# Fitting a nanobody to a helix of a DUF559 protein

A tryptophan sits partway along a helix in our target, a bacterial DUF559 domain-containing protein. A proline, a valine and an isoleucine make a greasy patch on the same helix, and arginines lie in the loops nearby. The binder is a nanobody that covers this site with its CDR loops and part of its framework.

Target sequence: MIKIYNSKEEKNKRKNLRNNATPQEVILWSRLRRNGLGYKFRRQESIGKYIVDFYCPEKKLIVEIDGWRHKENETYDNDRTTYLESLGLKILRFWNNEVNDNLEGVILRIEEHLE

Starting nanobody: QVQLVESGGGLVQAGGSLRLSCAASGRTFSDDMTGWFRQAPGKEREFVAVVYTGNGRTDYAHSVKGRFTISRDNAKNTVYLQMNSLKPEDTAVYYCAVLEREGDDPYFGYWGQGTQVTVSS

Here is the predicted structure of the unmutated complex.
Amino acid sequence: MIKIYNSKEEKNKRKNLRNNATPQEVILWSRLRRNGLGYKFRRQESIGKYIVDFYCPEKKLIVEIDGWRHKENETYDNDRTTYLESLGLKILRFWNNEVNDNLEGVILRIEEHLE
Amino acid sequence: QVQLVESGGGLVQAGGSLRLSCAASGRTFSDDMTGWFRQAPGKEREFVAVVYTGNGRTDYAHSVKGRFTISRDNAKNTVYLQMNSLKPEDTAVYYCAVLEREGDDPYFGYWGQGTQVTVSS
């Protein structure tokens, strides 16, 4: 075991993230939840030291809405992507305005990666 | 158990204004968010506007930014959509939706019956 986290401290961090869902996350999750696209997704899943918006384990697919983290740290985002892809995970990213303005297109893109 | 009733729809000339109301009854759902969605004939339901109940933060679809304003009155358990500078493209049935939580799992789970807005040119 390389790291020891205070589990209460980590639980509070995840709870805070879940309690601060963006409208775009709620809109998209309303379609993904309960096998809405035929596969199970998990919301706000921890993978390594990173938390991803939505994760389908069966298809190794991560779906993210980049309006949350874009522009904050380009190096961090590159390191995160490299790490997640090294685990064999695919990452689909959408802008907030794509979810707001073209949800059906977002859903079709996700479905293409679930086939 | 939440019941949502939309009102304020109708026929209006292009350039006009309407104010939609979404009144909620039953359990108080003053947490997280309430949104407006719309569905034009032959199209899928699309997002219009949302307000966070806790902090009042709002967001809008690009097509309505600057023209529509979402607001809420917690005492009346009511959310409003002020629609200005209406265009024929705004013609649709407008639905309000309220956040439902299943544990920590937020989604739009309560929906109203819809109110028709028709904008003539």

Every structure and outcome here is a computed prediction, plausible but untested by experiment. Numbering runs sequentially along each chain, without an antibody scheme. Each variant is built on, and compared with, the best design so far, called the parent sequence.

## CDR3 and CDR1 around target Val26

It seems from the model that the Pro106Leu, Gly109Asp variant binds far less strongly than the parent sequence. The binder's Pro106 rests against target Val26 and Arg43, while its Gly109 has no lasting partner. Both changes alter the backbone shapes open to CDR3, but the variant yields no reliable complex, so the cause is unclear.

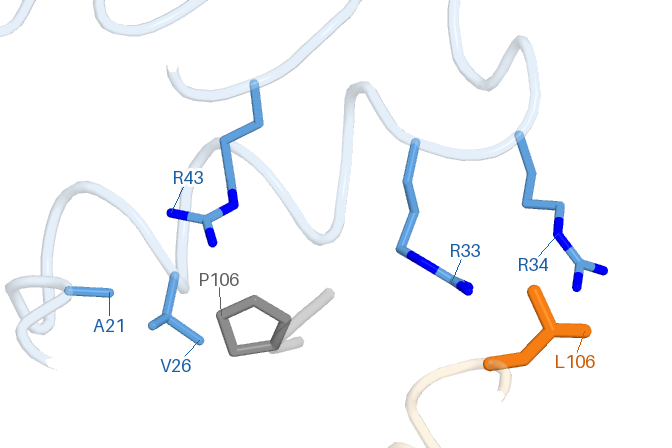
Pro106Leu laid onto the parent's pose, with the old side chain gray, the new one orange and target residues, including Val26 and Arg43, blue. These views use one predicted model apiece and draw its polar contacts as dashes; a bond that most other predictions lack is treated as absent in the text.

Were the binder to take on Pro106Leu and Tyr107Ala, the predicted result would be a loss of binding. The leucine leaves target Val26 and Arg43 for Asn19, while the alanine keeps the tyrosine's contacts with target Ser30 and Arg33. New salt bridges to target Arg18 and Arg33 apparently fail to compensate.

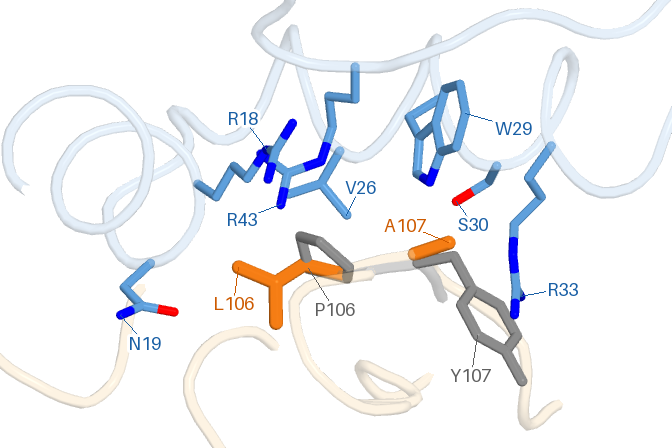
Pro106Leu and Tyr107Ala with target Asn19, Val26, Ser30 and Arg33.

Carrying Met33Phe and Gly109Asp, the binder is predicted to be severely impaired. Its original Met33 lies on target Pro23 and Val26, but the variant cannot be placed with confidence. Both large losses so far include Gly109Asp, which casts suspicion on aspartate in this version of CDR3.

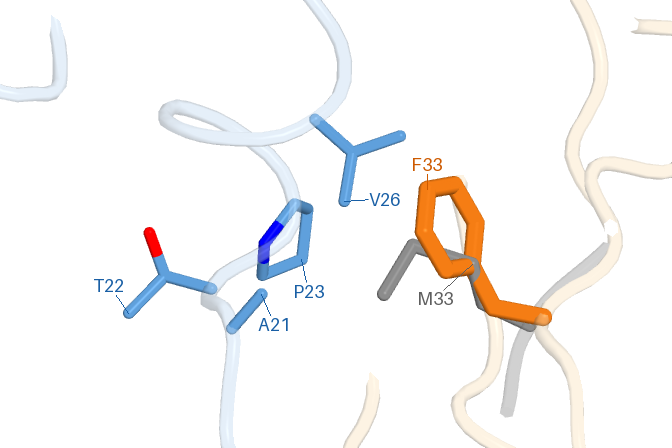
Met33Phe laid onto the parent's pose beside target Pro23 and Val26.

The Met33Phe, Tyr52Arg variant appears, in the model, to bind more strongly than the parent sequence. The phenylalanine keeps target Pro23 and Val26 and adds Thr22, plausibly because a flat ring suits this nonpolar surface. The arginine only grazes target Asn19 and Ala21, giving up the tyrosine's hydrogen bond to the Ala21 backbone and its contact with Pro23. Elsewhere, binder Asp59 gains a hydrogen bond to target Asn100, and binder Asp105 loses one to target Trp29. Neither change can be credited alone, and both enter the parent sequence.

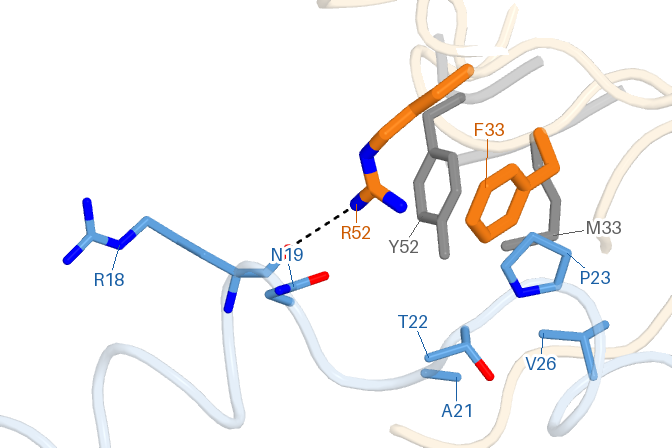
Met33Phe and Tyr52Arg with target Ala21, Thr22, Pro23 and Val26.

## CDR3 among the target's arginines

Adding Pro106Leu and Tyr107Ala to this new parent sequence would bring a large predicted loss of binding. The leucine trades target Val26 for Arg43, and the alanine again holds target Ser30 and Arg33. Binder Glu102 and Asp105 each lose a salt bridge while Glu100 gains one, suggesting that the loop rearranges.

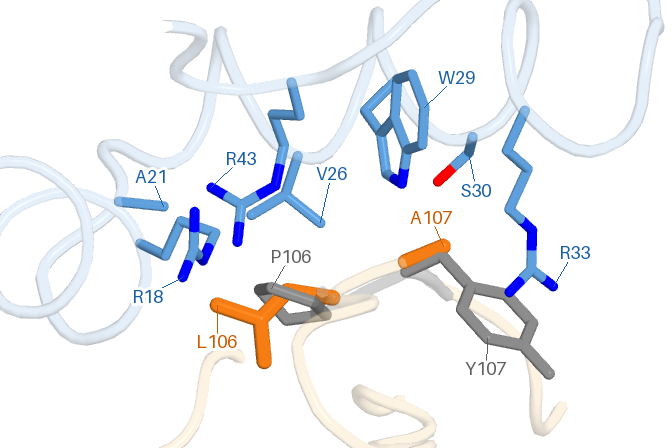
Tyr107Ala and Pro106Leu with target Val26, Ser30, Arg33 and Arg43.

With Asn55Ser and Pro106Leu, the binder's modelled binding is impaired. Binder position 55 has no persistent contact in either form, and the leucine merely brushes target Ala21, Val26, Trp29 and Arg43. Pro106Leu has now lost alongside three different changes, so proline's rigid ring may be holding CDR3 in a useful shape.

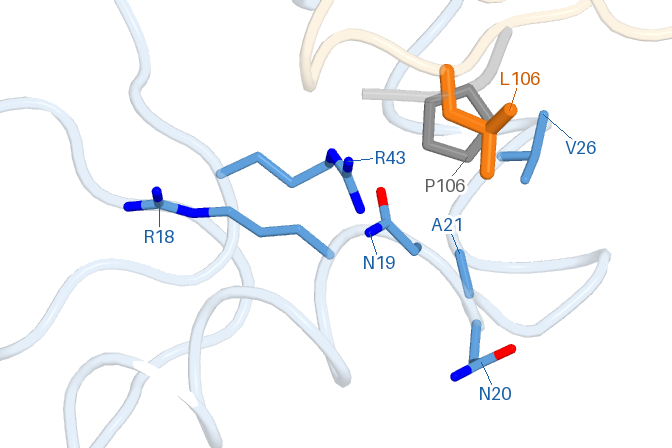
Pro106Leu with target Ala21, Val26 and Arg43.

It seems that the Pro106His, Phe108Asn variant binds much more weakly in the prediction, which finds no dependable pose. In the parent sequence, both positions touch target Val26, and binder Phe108 also covers target Ile27 while its backbone hydrogen-bonds to Ser30. Polar side chains probably make poor covers for that greasy patch.

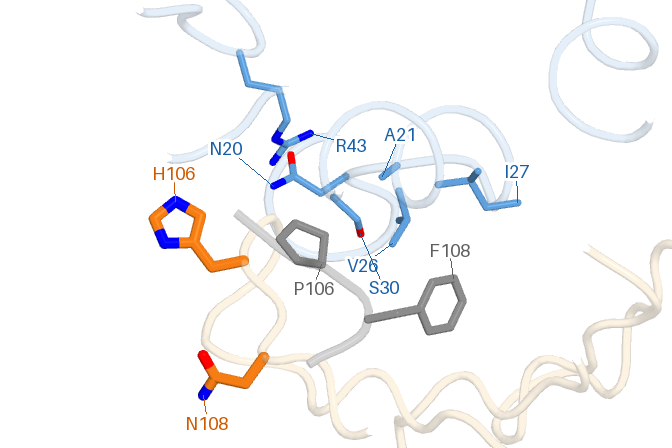
Pro106His and Phe108Asn laid onto the parent's pose near target Val26, Ile27 and Ser30.

Were the binder to adopt Asp105Phe and Tyr107Glu, predicted binding would fall sharply. The aspartate leans on target Trp29 and pairs with Arg43, whereas the phenylalanine finds no steady partner. The new glutamate pairs with target Arg33, but binder Glu102 loses that same bridge, and binder Phe33 slips off target Thr22 and Val26. A well-matched charge can come with losses across the interface.

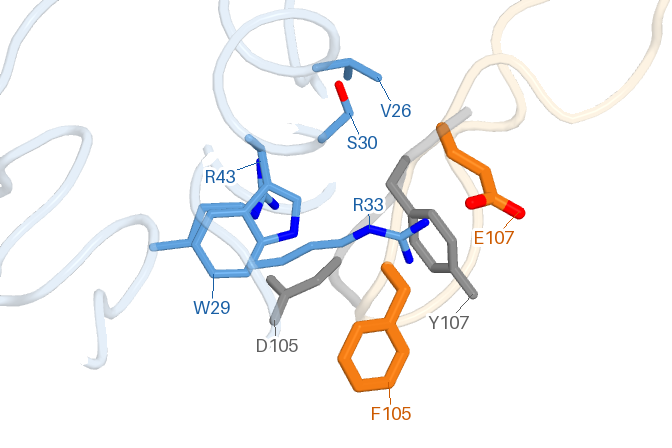
Asp105Phe and Tyr107Glu with target Trp29, Arg33 and Arg43.

Carrying Asp104Asn and Phe108Tyr, the binder is expected to be greatly weakened. Both changes look mild, yet no trustworthy complex emerges. Binder Asp104 bonds to target Arg43 through its backbone, which asparagine could also do. The lost charge may matter, or tyrosine's hydroxyl may sit badly against target Val26 and Ile27.

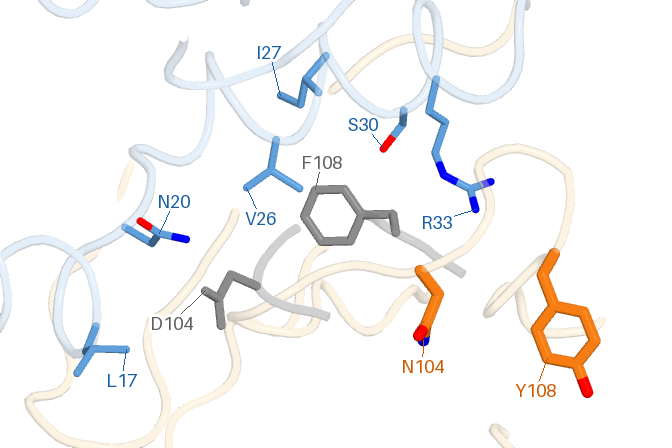
Asp104Asn and Phe108Tyr laid onto the parent's pose near target Val26, Ile27 and Ser30.

The Arg52Tyr, Tyr107Asp variant seems, by computation, to bind far less strongly than the parent sequence. The nanobody shifts, and the restored tyrosine does not recover its old contacts. The aspartate only skims target Arg33 and Arg34, in place of packing against Ser30 and Arg33, and three salt bridges disappear elsewhere. Acid at binder position 107 has now featured in two large losses, despite the positive surroundings.

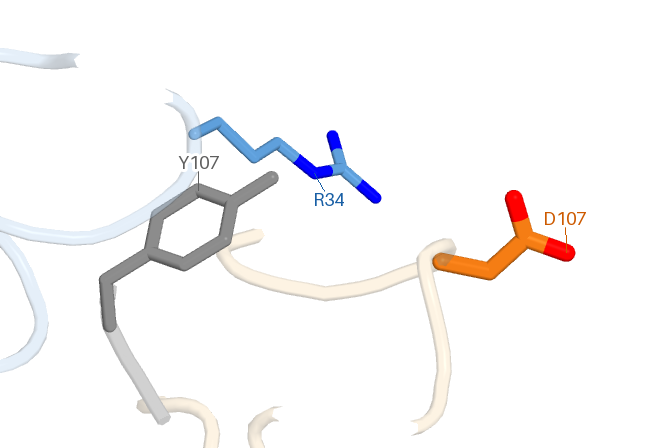
Tyr107Asp near target Arg34, with the parent binder laid onto the variant's pose.

## The surface facing target Pro23 and Val26

Were Phe33Leu and Asp59Gly introduced, the expected result would be a steep loss of binding. The variant has no convincing placement. It gives up the ring that covers target Thr22, Pro23 and Val26, and the carboxylate that hydrogen-bonds to target Gln24 and Asn100. Either could account for the loss.

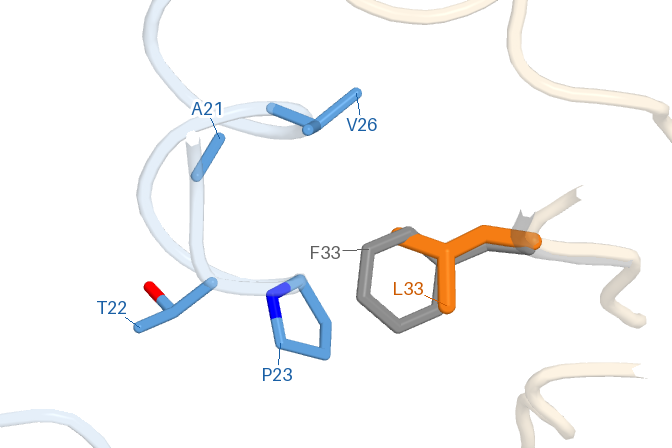
Phe33Leu laid onto the parent's pose beside target Thr22, Pro23 and Val26.

Bearing Arg52Lys and Leu99Phe, the binder is heavily impaired in predicted binding. The lysine makes no stable contact, while the phenylalanine presses on target Val26, which leucine only grazed. However, the pose moves and salt bridges to target Arg33 and Arg43 break. Extra bulk here may push the nanobody out of position.

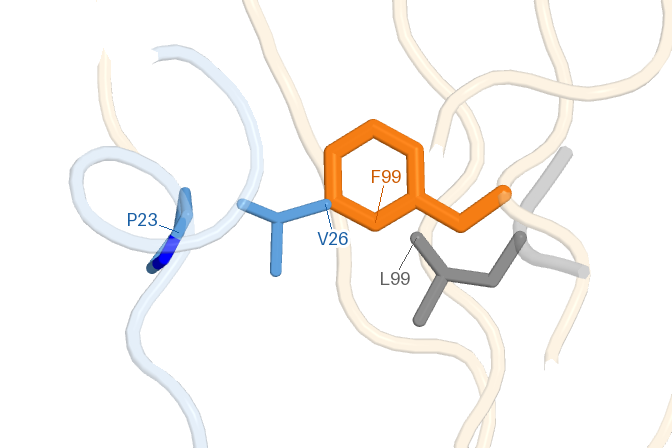
Leu99Phe with target Pro23 and Val26.

It appears from the model that the Val50Phe, Glu102Trp variant binds much less strongly. Binder Val50 sits against target Pro23, and binder Glu102 pairs with target Arg33 and Arg34. Crowding and lost charge are both possible causes, but there is no reliable structure to distinguish them.

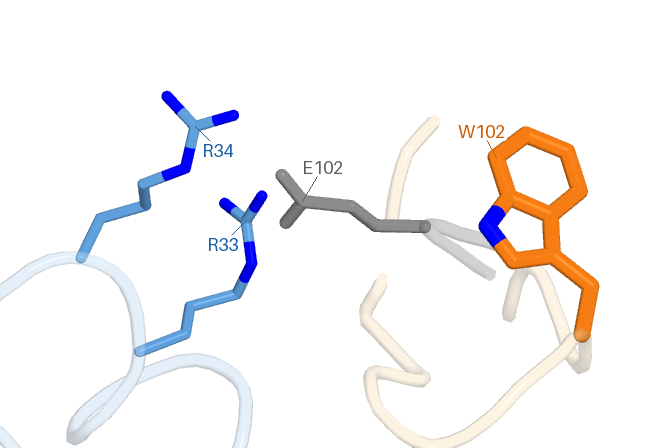
Glu102Trp laid onto the parent's pose beside target Arg33 and Arg34.

Were the binder to take on Leu99Ala and Tyr107Ala, the predicted result would be an improvement in binding. Its Ala99 still grazes target Val26, and its Ala107 still meets target Ser30 and Arg33. The differences lie elsewhere: binder Phe33 reaches target Ala21, binder Arg101 bonds to the backbone of target Asn19, and the backbone bond to target Arg43 passes from binder Asp104 to Gly103.

Smaller side chains may let CDR3 settle better, even though binder Glu102 loses both salt bridges. The two changes join the parent sequence together, and the earlier losses with Tyr107Ala now point more toward its companion, Pro106Leu.

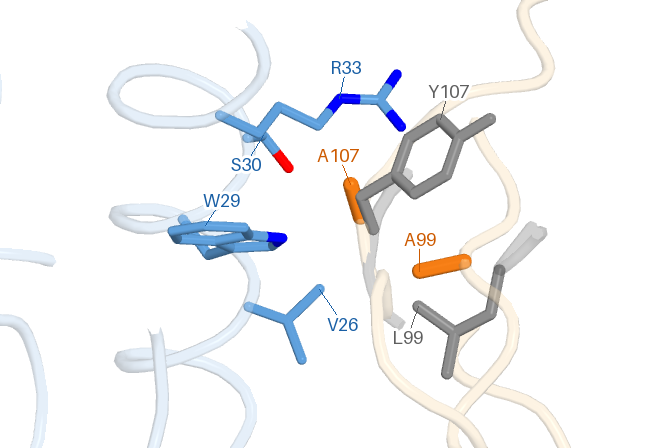
Tyr107Ala and Leu99Ala with target Val26, Trp29, Ser30 and Arg33.

## The flanks of CDR3 and neighboring CDR1

Carrying Phe29Ser and Gly109Asp, the binder is essentially unchanged in predicted binding. Its position 29 makes no regular contact either way. The aspartate forms a salt bridge with target Arg33, which glycine hardly reached, but the pair brings no net gain and is not kept. Aspartate is thus tolerated here, perhaps because the trimmed CDR3 accommodates it.

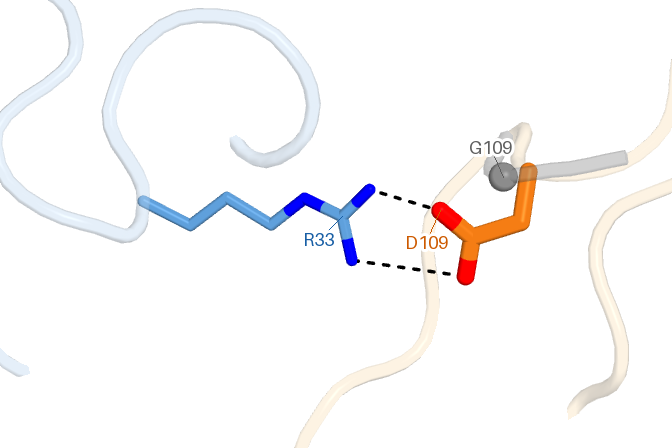
Gly109Asp with target Arg33.

The Ala99Phe, Glu102Asp variant seems, as modelled, to bind far more weakly than the parent sequence. The replaced residues touch target Val26 and Asn19 only lightly, yet the variant finds no secure pose. This second large loss involving phenylalanine at binder position 99 supports the idea that space there is tight.

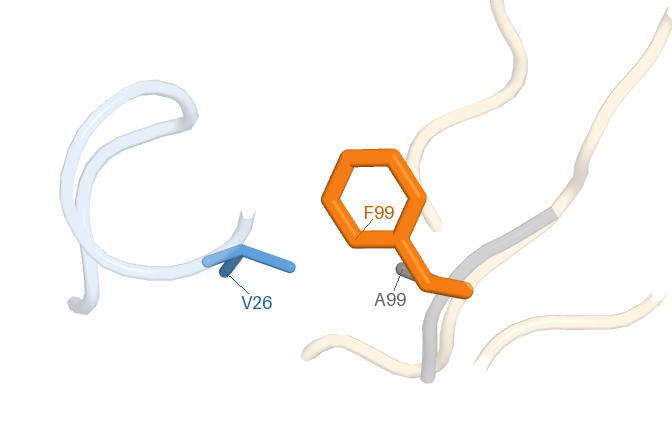
Ala99Phe laid onto the parent's pose beside target Val26.

Were the binder to acquire Arg101Ile and Glu102Thr, predicted binding would stay about the same. The isoleucine swaps a hydrogen bond to target Asn19 for a glancing contact with Val26, and the threonine has no consistent partner. Links to target Arg18 and Arg43 also go. The contacts do not explain why this costs so little, and the parent sequence stays as it is.

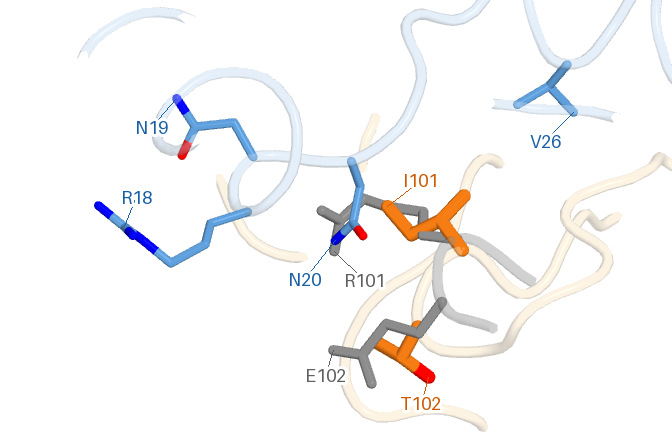
Arg101Ile and Glu102Thr with target Arg18, Asn19 and Val26.

With Phe33Ile and Asp105Pro, the binder is predicted to be badly impaired, and its position on the target is uncertain. Isoleucine removes the ring spanning target Ala21, Thr22, Pro23 and Val26. Proline removes a carboxylate that hydrogen-bonds to target Trp29 and pairs with Arg33 and Arg34. Either change could be responsible.

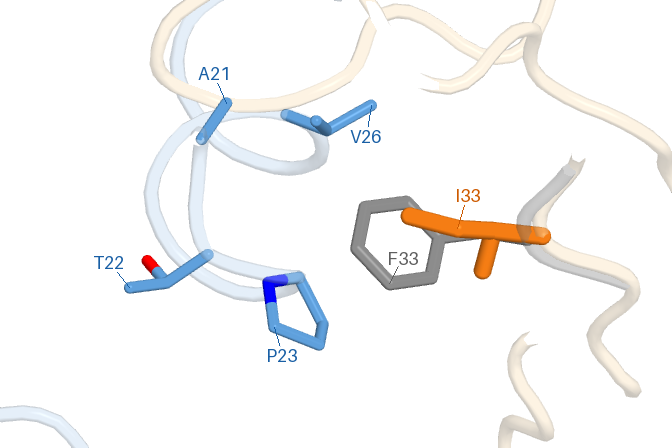
Phe33Ile laid onto the parent's pose beside target Ala21, Thr22, Pro23 and Val26.

## The whole interface

The best design carries Met33Phe, Tyr52Arg, Leu99Ala and Tyr107Ala. Its complex is modelled with confidence, and it is predicted to bind far better than the starting nanobody.

Final sequence: QVQLVESGGGLVQAGGSLRLSCAASGRTFSDDFTGWFRQAPGKEREFVAVVRTGNGRTDYAHSVKGRFTISRDNAKNTVYLQMNSLKPEDTAVYYCAVAEREGDDPAFGYWGQGTQVTVSS

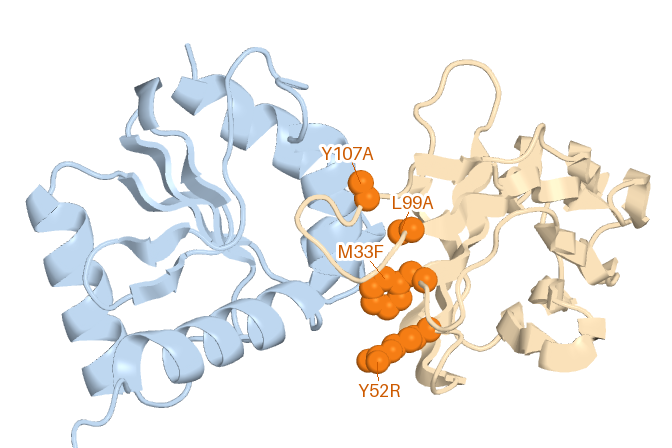
The final complex, with the target pale blue, the binder pale orange and side chains that differ from the start as orange spheres.

The predictions favor nonpolar cover for the target's helix: binder Phe33 over target Pro23 and Val26, and binder Phe108 over target Val26 and Ile27, supported by the binder's Phe47 and Val50. Around that core they favor well-placed acids, with binder Asp59 at target Gln24 and Asn100, and binder Asp105 at target Trp29, Arg33 and Arg34. Within CDR3, they favor proline at 106 and small side chains at 99 and 107 together, while 101 and 102 allow some variation.

Because the changes came in pairs, the warnings are inferences. In the binder, the predictions argue against bulk at 99, acids at 107, leucine or isoleucine at 33, polar groups at 108 and replacing Pro106. The target's arginines invite extra salt bridges, but a close fit against its helix appears to count for more.